Mutations in an antibody Fv against ribosomal protein S15

Target, 30S ribosomal protein S15 from Ostreococcus: MAEFQKSASDTGSSGVQIALLTKRIEGLTAHLIKNKKDYATQRGLKKLLGQRSRLQNYLKKRDFNEYSKVMSGLGLRMK

Starting Fv, numbered sequentially along each chain: VH: QVQLQESGPGLVKPSETLSLTCTVSGFSIRLDLWHWVRQAPGKGLEWLGVILASGYAFYNTPFTSRLTISVDTSKNQFSLKLSSVTAADTAVYYCAREDDYQFDHWGQGTLVTVSS VL: EIVLTQSPDFQSVTPKEKVTITCRASQSVGSLLHWYQQKPDQSPKLLIKHASQLVSGIPSRFSGSGSGTDFTLTINSLEAEDAATYYCQQGNFVPFTFGQGTKLEIK

Modelled complex:
């Protein structure tokens, strides 16, 4: 299985990956509002949220300025 | 219906800056990630970079020193500037919308020729 | 950067026959592998997303399979309009990358 870590070690690439995950998460969330019993999609959503959280923590530690730009640009709350 | 249209000069002199604009209609630029891809004549597709409506951009490694992607949300447009061009930059340039890690909408493409 | 290698580079094919095109990734891309068709002087057109999901409006003679590193695009009964260049694209890693292309021509 390909590892996010190789892509995630690049802070600019990590920012794009967070954006891509956020777009996907928003789509799945909208789908689940209309399909509340789609448990396979719920599991996929939890996995994506975990992946995004790990990238956010990585980026925050490695380059806080980039982290701040990405989070602000996506309208996400900083921790 | 989402439509993307590239515009800009079709001829650029070596060492100058290639400048293109993608106009998005039928969809708000604020809602997606927006990409540039190019294709040299007779060659394959090459991803150049991506921009978010916030102005956050990422460029493919060979282009990091020459490429700038920008966005104008009030005009529903995003743009590409590639500096210090050579004949190797002659290509058809596409703008594209990414959805779920693939490109579901493409502009028609515009050929930019780098020539004296 | 993830390299995608397609086979064959070129194939001359007879209508009604089955065509198989392969794409191999230098590292696993999971199921985030997509297929495009490009006719001369046209923009690429998405055919298959996520390895095997047929895009709405694409004829059912097109199908995709695979995961990880090995992927296949199949055209079950080739039609003359399918003469084009086909590209795979991975979306699992940034930068996104494309295969070198497979050109299909009609005999």
């Amino acid at each position: 299985m390909a590892e996010f870590q190789k892509s995630a070690s690049d802070t600019g690439s990590s920012g794009v990956q967070i954006a891509l995950l956020t777009k996907r998460i928003e789509g799945l969330t909208a789908h689940l509002i209309k399909n509340k019993k789609d448990y396979a999609t719920q599991r996929g959503l939890k996995k994506l949220l975990g992946q995004r959280s790990r990238l956010q923590n990585y980026l925050k530690k490695r380059d806080f300025n980039e982290y701040s730009k990405v989070m602000s640009g996506l309208g996400l709350r900083m921790k | 219906q989402v439509q993307l249209q590239e515009s800009g000069p079709g001829l650029v002199k070596p060492s100058e800056t290639l400048s293109l604009t993608c106009t998005v209609s039928g969809f708000s630029i604020r809602l997606d990630l927006w990409h540039w891809v190019r294709q040299a004549p007779g060659k394959g597709l090459e991803w150049l970079g991506v921009i978010l409506a916030s102005g956050y951009a990422f460029y493919n490694t060979p282009f990091t020193s020459r490429l700038t992607i920008s966005v104008d949300t009030s005009k529903n447009q995003f743009s590409l500037k590639l500096s210090s061009v050579t004949a190797a930059d002659t290509a058809v340039y596409y703008c594209a919308r990414e959805d779920d890690y693939q490109f579901d909408h493409w502009g028609q493409g515009t050929l930019v020729t780098v020539s004296s | 950067e993830i390299v995608l290698t397609q086979s064959p580079d070129f194939q001359s094919v007879t209508p009604k026959e089955k065509v198989t095109i392969t794409c191999r990734a230098s590292q696993s891309v999971g199921s985030l592998l997509h297929w495009y068709q490009q006719k001369p002087d046209q923009s690429p057109k998405l055919l298959i997303k996520h390895a095997s999901q047929l895009v709405s409006g694409i004829p059912s003679r097109f199908s995709g399979s695979g995961s990880g590193t090995d992927f296949t695009l199949t055209i079950n009964s080739l039609e003359a309009e399918d003469a084009a260049t086909y590209y795979c694209q991975q979306g699992n890693f940034v930068p996104f990358t494309f295969g070198q292309g497979t050109k299909l021509e009609i005999k």

All structures and binding effects here were predicted by computation, not measured in experiments.

1. The variant had glycine in place of VH Leu31, asparagine in place of VH Asp32 and phenylalanine in place of VH Tyr56. Leu31 had grazed target Lys23, and Asp32 had formed a salt bridge with it. Tyr56 had lain against target Gly15, Glu66 and Val70, hydrogen-bonding to Glu66 and the Gly12 backbone. The combination was notable for impairing predicted binding. Gly31 gained a backbone hydrogen bond to target Lys23, which apparently did not repay the lost salt bridge and tyrosine bonds.

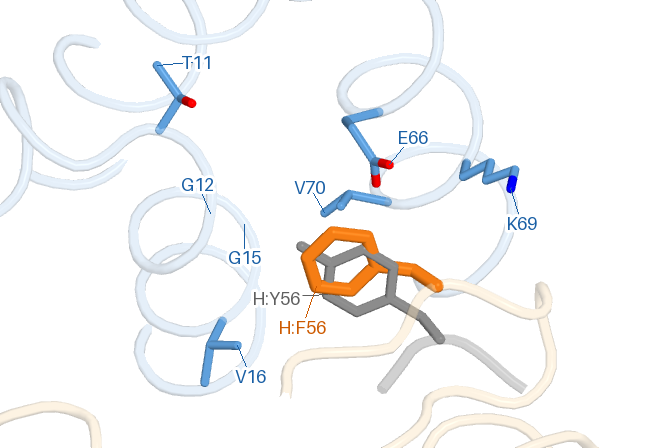
Phenylalanine (orange) in place of VH Tyr56 (gray), with target residues including Gly12, Glu66 and Val70 in blue. Each close-up shows one of several predicted models, with close polar atoms joined by dashes; a bond that most other predictions lack is treated as absent in the text.

2. Phenylalanine in place of VH Tyr56 was paired with tyrosine in place of VH Phe58, which had covered target Gly12, Ser13 and Val16. Predicted binding dropped sharply. Both rings stayed on their patches, but the hydrogen bonds from position 56 disappeared and VL Val94 left target Gln17. Either loss may have contributed.

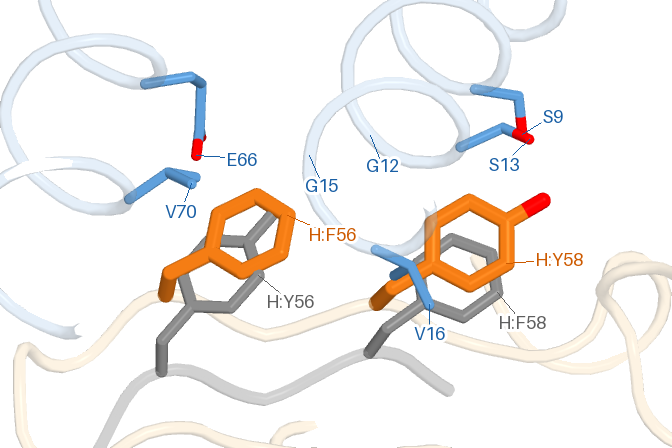
Phenylalanine in place of VH Tyr56 and tyrosine in place of VH Phe58, near target Gly12, Val16 and Glu66.

3. Glycine in place of VH Leu31 and tyrosine in place of VH Phe58 were combined with serine in place of VL Gly91, which had no stable contact. In a word, the prediction was better, and this became the parent sequence. Tyr58 covered the same patch and Ser91 stayed off the target. The backbone hydrogen bond from Gly31 to target Lys23 may have helped, now that VH Asp32 and Tyr56 were intact.

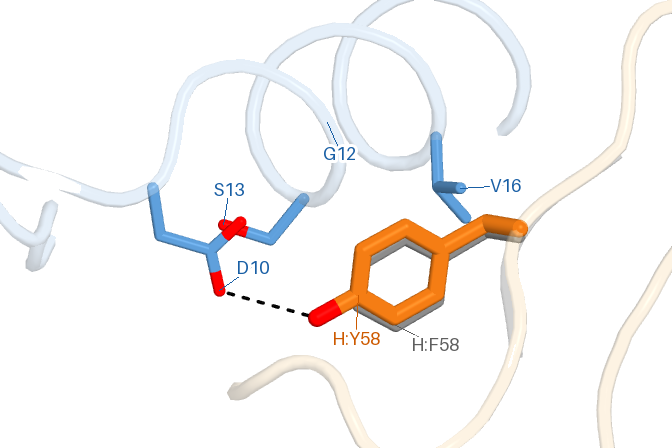
Tyrosine in place of VH Phe58, beside target Gly12, Ser13 and Val16.

4. Isoleucine went in place of VH Val50, lysine in place of VH Tyr56 and arginine in place of VL Gly30. Val50 had touched target Val16, Tyr56 had by now also reached target Lys69, and Gly30 had no lasting contact. The mutations severely compromised predicted affinity. Ile50 kept its contact, and Arg30 brushed target Glu3 and Gln51. Lys56 formed a salt bridge with target Glu66, probably a poor exchange for the ring's broad packing.

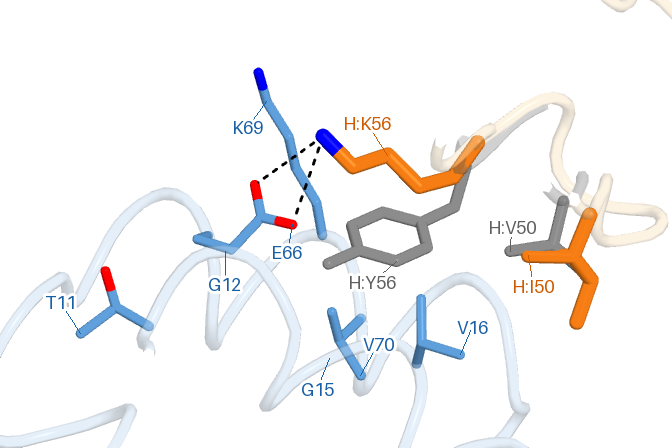
Lysine in place of VH Tyr56 and isoleucine in place of VH Val50, near target Val16 and Glu66.

5. This variant had tyrosine in place of VH Ser54, threonine in place of VH Tyr56 and leucine in place of VL Gln27. Ser54 had rested on target Gly73, and Gln27 had skimmed target Gln5. Carrying these, the Fv was predicted to bind far less well than the parent sequence. Tyr54 met target Gly73 and Leu74, while Leu27 made no steady contact. Thr56 only grazed target Glu66 and Lys69, and was likely too small to replace a ring.

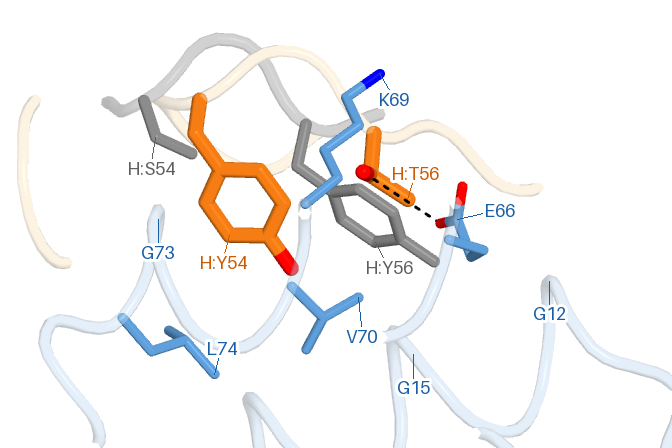
Threonine in place of VH Tyr56 and tyrosine in place of VH Ser54, near target Glu66, Gly73 and Leu74.

6. Phenylalanine in place of VH Tyr56 came with serine in place of VH Ala57, which had lain off the target. The pair was of interest because it weakened modelled binding. Ser57 found no partner, and VH Ser54 moved from target Gly73 to hydrogen-bond with the Lys69 backbone. Phe56 packed broadly, so the missing hydroxyl bonds were a plausible cost in this background.

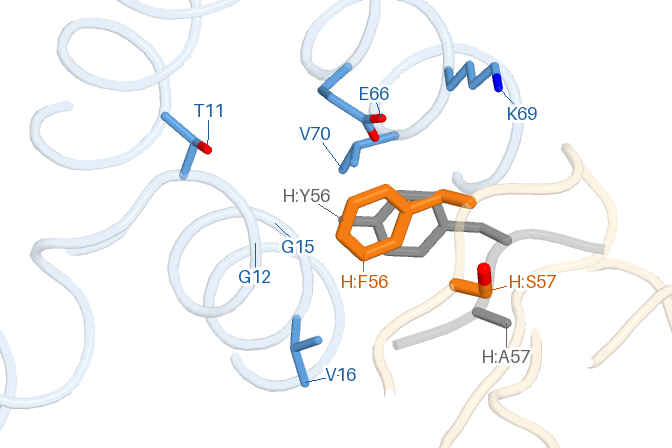
Phenylalanine in place of VH Tyr56 and serine in place of VH Ala57, near target Gly12, Glu66 and Lys69.

7. The mutations were arginine in place of VH Tyr56, leucine in place of VH Tyr58 and tyrosine in place of VL Phe93. The VH rings had shared the surface around target Gly12, and Phe93 had touched target Gln5. Computed binding fell steeply. No reliable pose emerged, so removal of both VH rings was only a suspected cause.

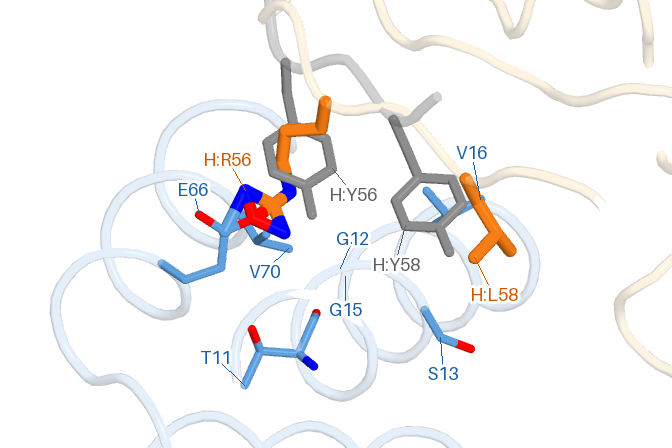
Arginine in place of VH Tyr56 and leucine in place of VH Tyr58, with target Gly12, Val16 and Glu66.

8. Asparagine in place of VH Asp32 and phenylalanine in place of VH Tyr56 were joined by isoleucine in place of VH Glu98, which had pressed against target Leu20. The one-word verdict on predicted binding was better, and this became the parent sequence. Asn32 lost the salt bridge to target Lys23, Phe56 spanned target Gly12, Gly15, Val16, Glu66, Lys69 and Val70, and VH Leu33 gained target Ala19 and Lys23. Ile98 hardly reached target Leu20. Since the other two mutations had appeared in poorer variants, removing a charge beside that leucine may have helped, though no variant isolated it.

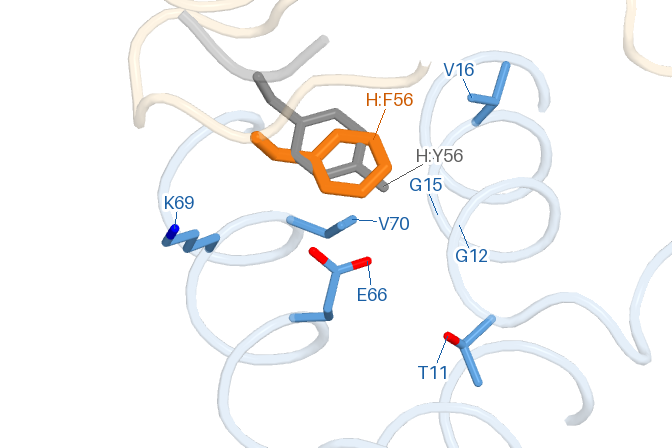
Phenylalanine in place of VH Tyr56, among target Gly12, Gly15, Val16, Glu66, Lys69 and Val70.

9. Isoleucine went in place of VH Leu52, which had contacted target Ala19, Gly73 and Leu74, and lysine in place of VL Ser28, which had no stable partner. The mutations left predicted affinity about the same and were not kept. Ile52 held target Gly73 and Leu74 but lost Ala19, while Lys28 stayed clear. A similar aliphatic side chain seemed tolerable at position 52.

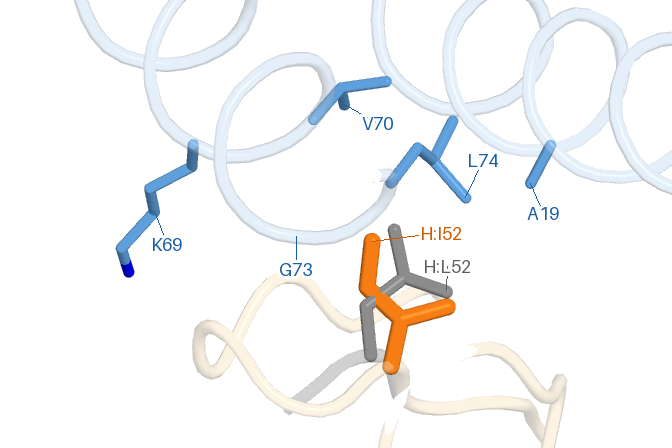
Isoleucine in place of VH Leu52, beside target Ala19, Gly73 and Leu74.

10. The variant had threonine in place of VH Gly31, phenylalanine in place of VH Tyr58 and serine in place of VL Leu54. Gly31 had bonded to target Lys23, Tyr58 had covered target Gly12, Ser13 and Val16, and Leu54 had no steady contact. With these, modelled binding was impaired relative to the parent sequence. Contacts at the mutated sites were unchanged and offered no explanation, although VH Leu33, Leu52 and Ser54 each lost some packing.

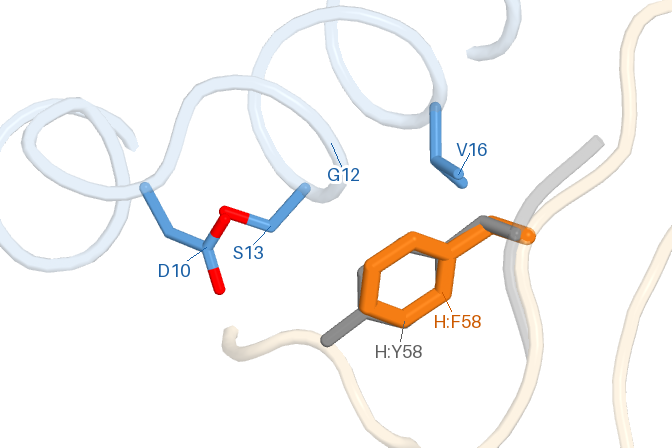
Phenylalanine in place of VH Tyr58, beside target Gly12, Ser13 and Val16.

11. Isoleucine went in place of VH Leu33, asparagine in place of VH Phe56 and methionine in place of VH Tyr101. Leu33 had touched target Ala19, Leu20 and Lys23, and Tyr101 target Leu20 and Arg24. The set merited attention because it greatly impaired predicted binding. The pose shifted, Ile33 lost target Lys23, and Met101 traded target Arg24 for Gln17. Asn56 merely brushed target Lys69 and Val70, again suggesting that a small polar residue could not cover this surface.

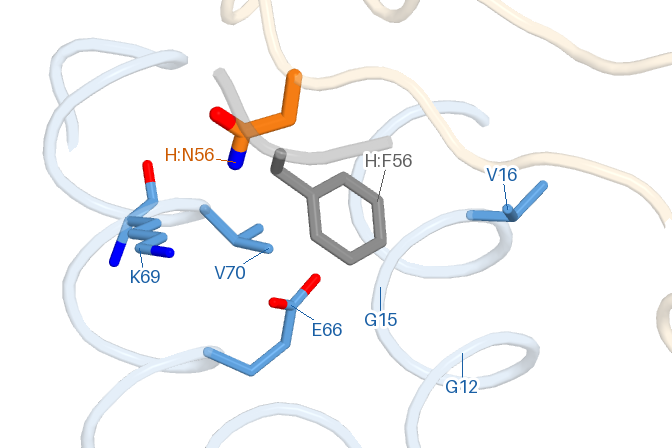
Asparagine in place of VH Phe56, near target Val16, Lys69 and Val70.

12. Tyrosine in place of the broadly packed VH Phe56 accompanied glycine in place of VH Tyr101, the neighbor of target Leu20 and Arg24. Expected binding dropped. Tyr56 kept most of the packing and hydrogen-bonded to the target Val16 backbone. Gly101 made no stable contact, and VL Asn92 lost its bond to target Gln17. Removing the ring over target Leu20 seemed the likelier cause.

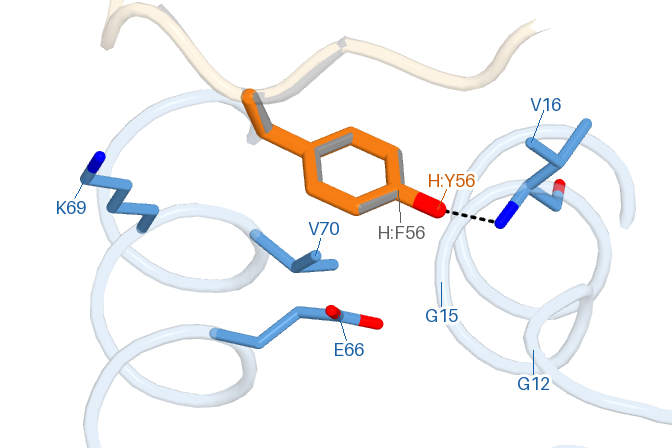
Tyrosine in place of VH Phe56, near target Gly15, Val16 and Glu66.

13. The mutations were aspartate in place of VH Gly31, isoleucine in place of VH Phe56 and glutamate in place of VH Tyr101, whose target partners had included Lys23, Val16 and Leu20, respectively. Put briefly, the prediction was far worse. No dependable pose was available to explain it, but losing two rings and placing a charge near target Leu20 were plausible costs.

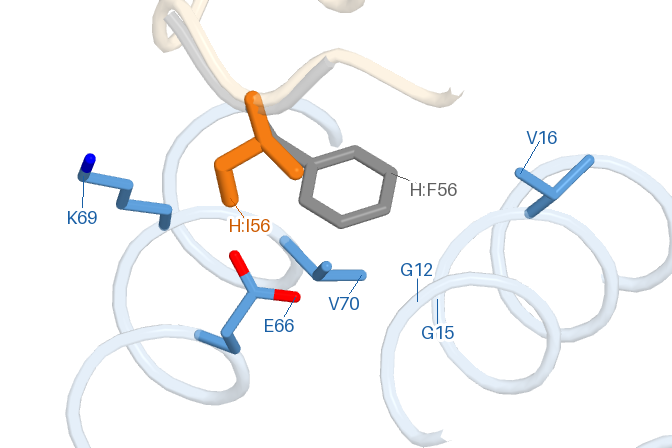
Isoleucine in place of VH Phe56, laid onto the parent pose near target Val16, Glu66 and Val70.

14. Tyrosine went in place of VH Gln102, which had no lasting contact, and asparagine in place of VL Phe93, which by now only skimmed target Gln17. The mutations boosted predicted affinity, and the variant became the parent sequence. Tyr102 stayed off the target and Asn93 lightly touched target Glu3 and Gln17, so the contacts did not explain the gain.

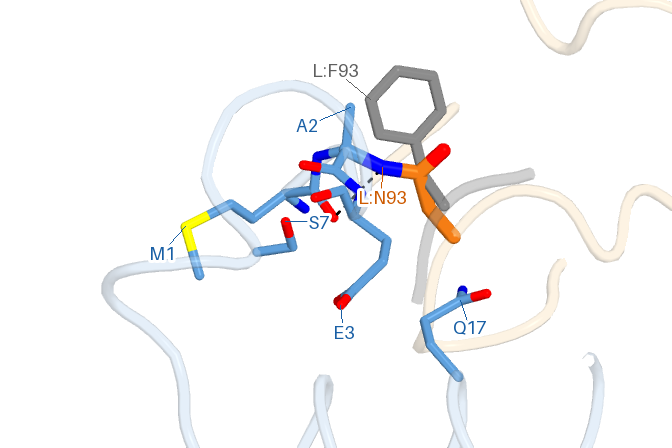
Asparagine in place of VL Phe93, near target Glu3 and Gln17.

15. This variant had glycine in place of VH Tyr58, which had covered target Gly12, Ser13 and Val16, and tyrosine in place of VH Ile98, which had grazed target Leu20. Carrying both, the Fv fell far below the parent sequence in computed binding. Gly58 scarcely reached target Val16. Tyr98 lay against target Leu20 and Lys23, but VH Asp100 lost its salt bridge to target Arg24. Both the missing ring and crowding by the new one may have mattered.

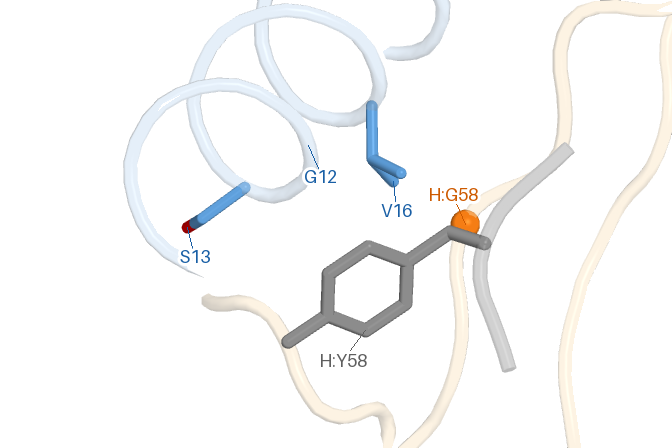
Glycine in place of VH Tyr58, beside target Gly12, Ser13 and Val16.

16. Tryptophan went in place of both VH Leu52 and VH Asp99, and valine in place of VL Asn93. Leu52 had sat against target Ala19, Gly73 and Leu74, while the others had only glancing contacts. Predicted binding dropped sharply. Trp99 and Val93 remained marginal. Trp52 met target Val16 and Ala19 but left Gly73 and Leu74, and VH Ser54 lost its hold on target Lys69, suggesting that the indole was too bulky.

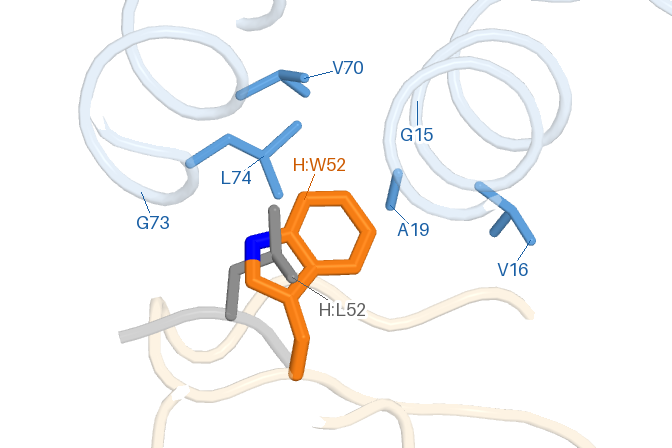
Tryptophan in place of VH Leu52, near target Val16, Ala19, Gly73 and Leu74.

The best design was variant 14, predicted to bind far better than the start. It carried VH Gly31, Asn32, Phe56, Tyr58, Ile98 and Tyr102, with VL Ser91 and Asn93.

Final Fv: VH: QVQLQESGPGLVKPSETLSLTCTVSGFSIRGNLWHWVRQAPGKGLEWLGVILASGFAYYNTPFTSRLTISVDTSKNQFSLKLSSVTAADTAVYYCARIDDYYFDHWGQGTLVTVSS VL: EIVLTQSPDFQSVTPKEKVTITCRASQSVGSLLHWYQQKPDQSPKLLIKHASQLVSGIPSRFSGSGSGTDFTLTINSLEAEDAATYYCQQSNNVPFTFGQGTKLEIK

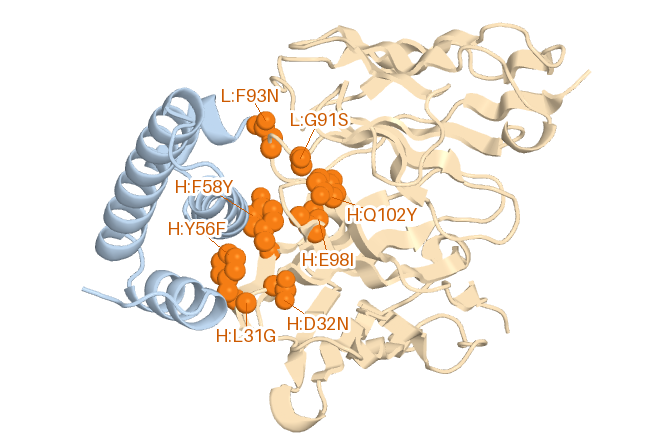
The final complex, with the target pale blue, the Fv pale orange and side chains that differ from the start as orange spheres.

The predictions favored aromatic rings at VH 56 and 58, over the helical surface around target Gly12, Gly15 and Val16, where glycines leave room for flat side chains. They also favored a medium aliphatic residue at VH 52 against target Gly73 and Leu74, and nonpolar cover for target Leu20 from VH Leu33, VH Tyr101 and VL Phe96. Polar links completed the interface: VH Asp100 to target Arg24, VH Ser54 to the target Lys69 backbone, and the backbones of VH Gly31 and VL Asn92 to target Lys23 and Gln17, respectively. Because mutations came in groups, these assignments remained inferences. On that evidence, the changes to avoid were nonaromatic residues at VH 56, 58 or 101, and possibly bulky rings at VH 52 or 98 or a negative charge beside target Leu20.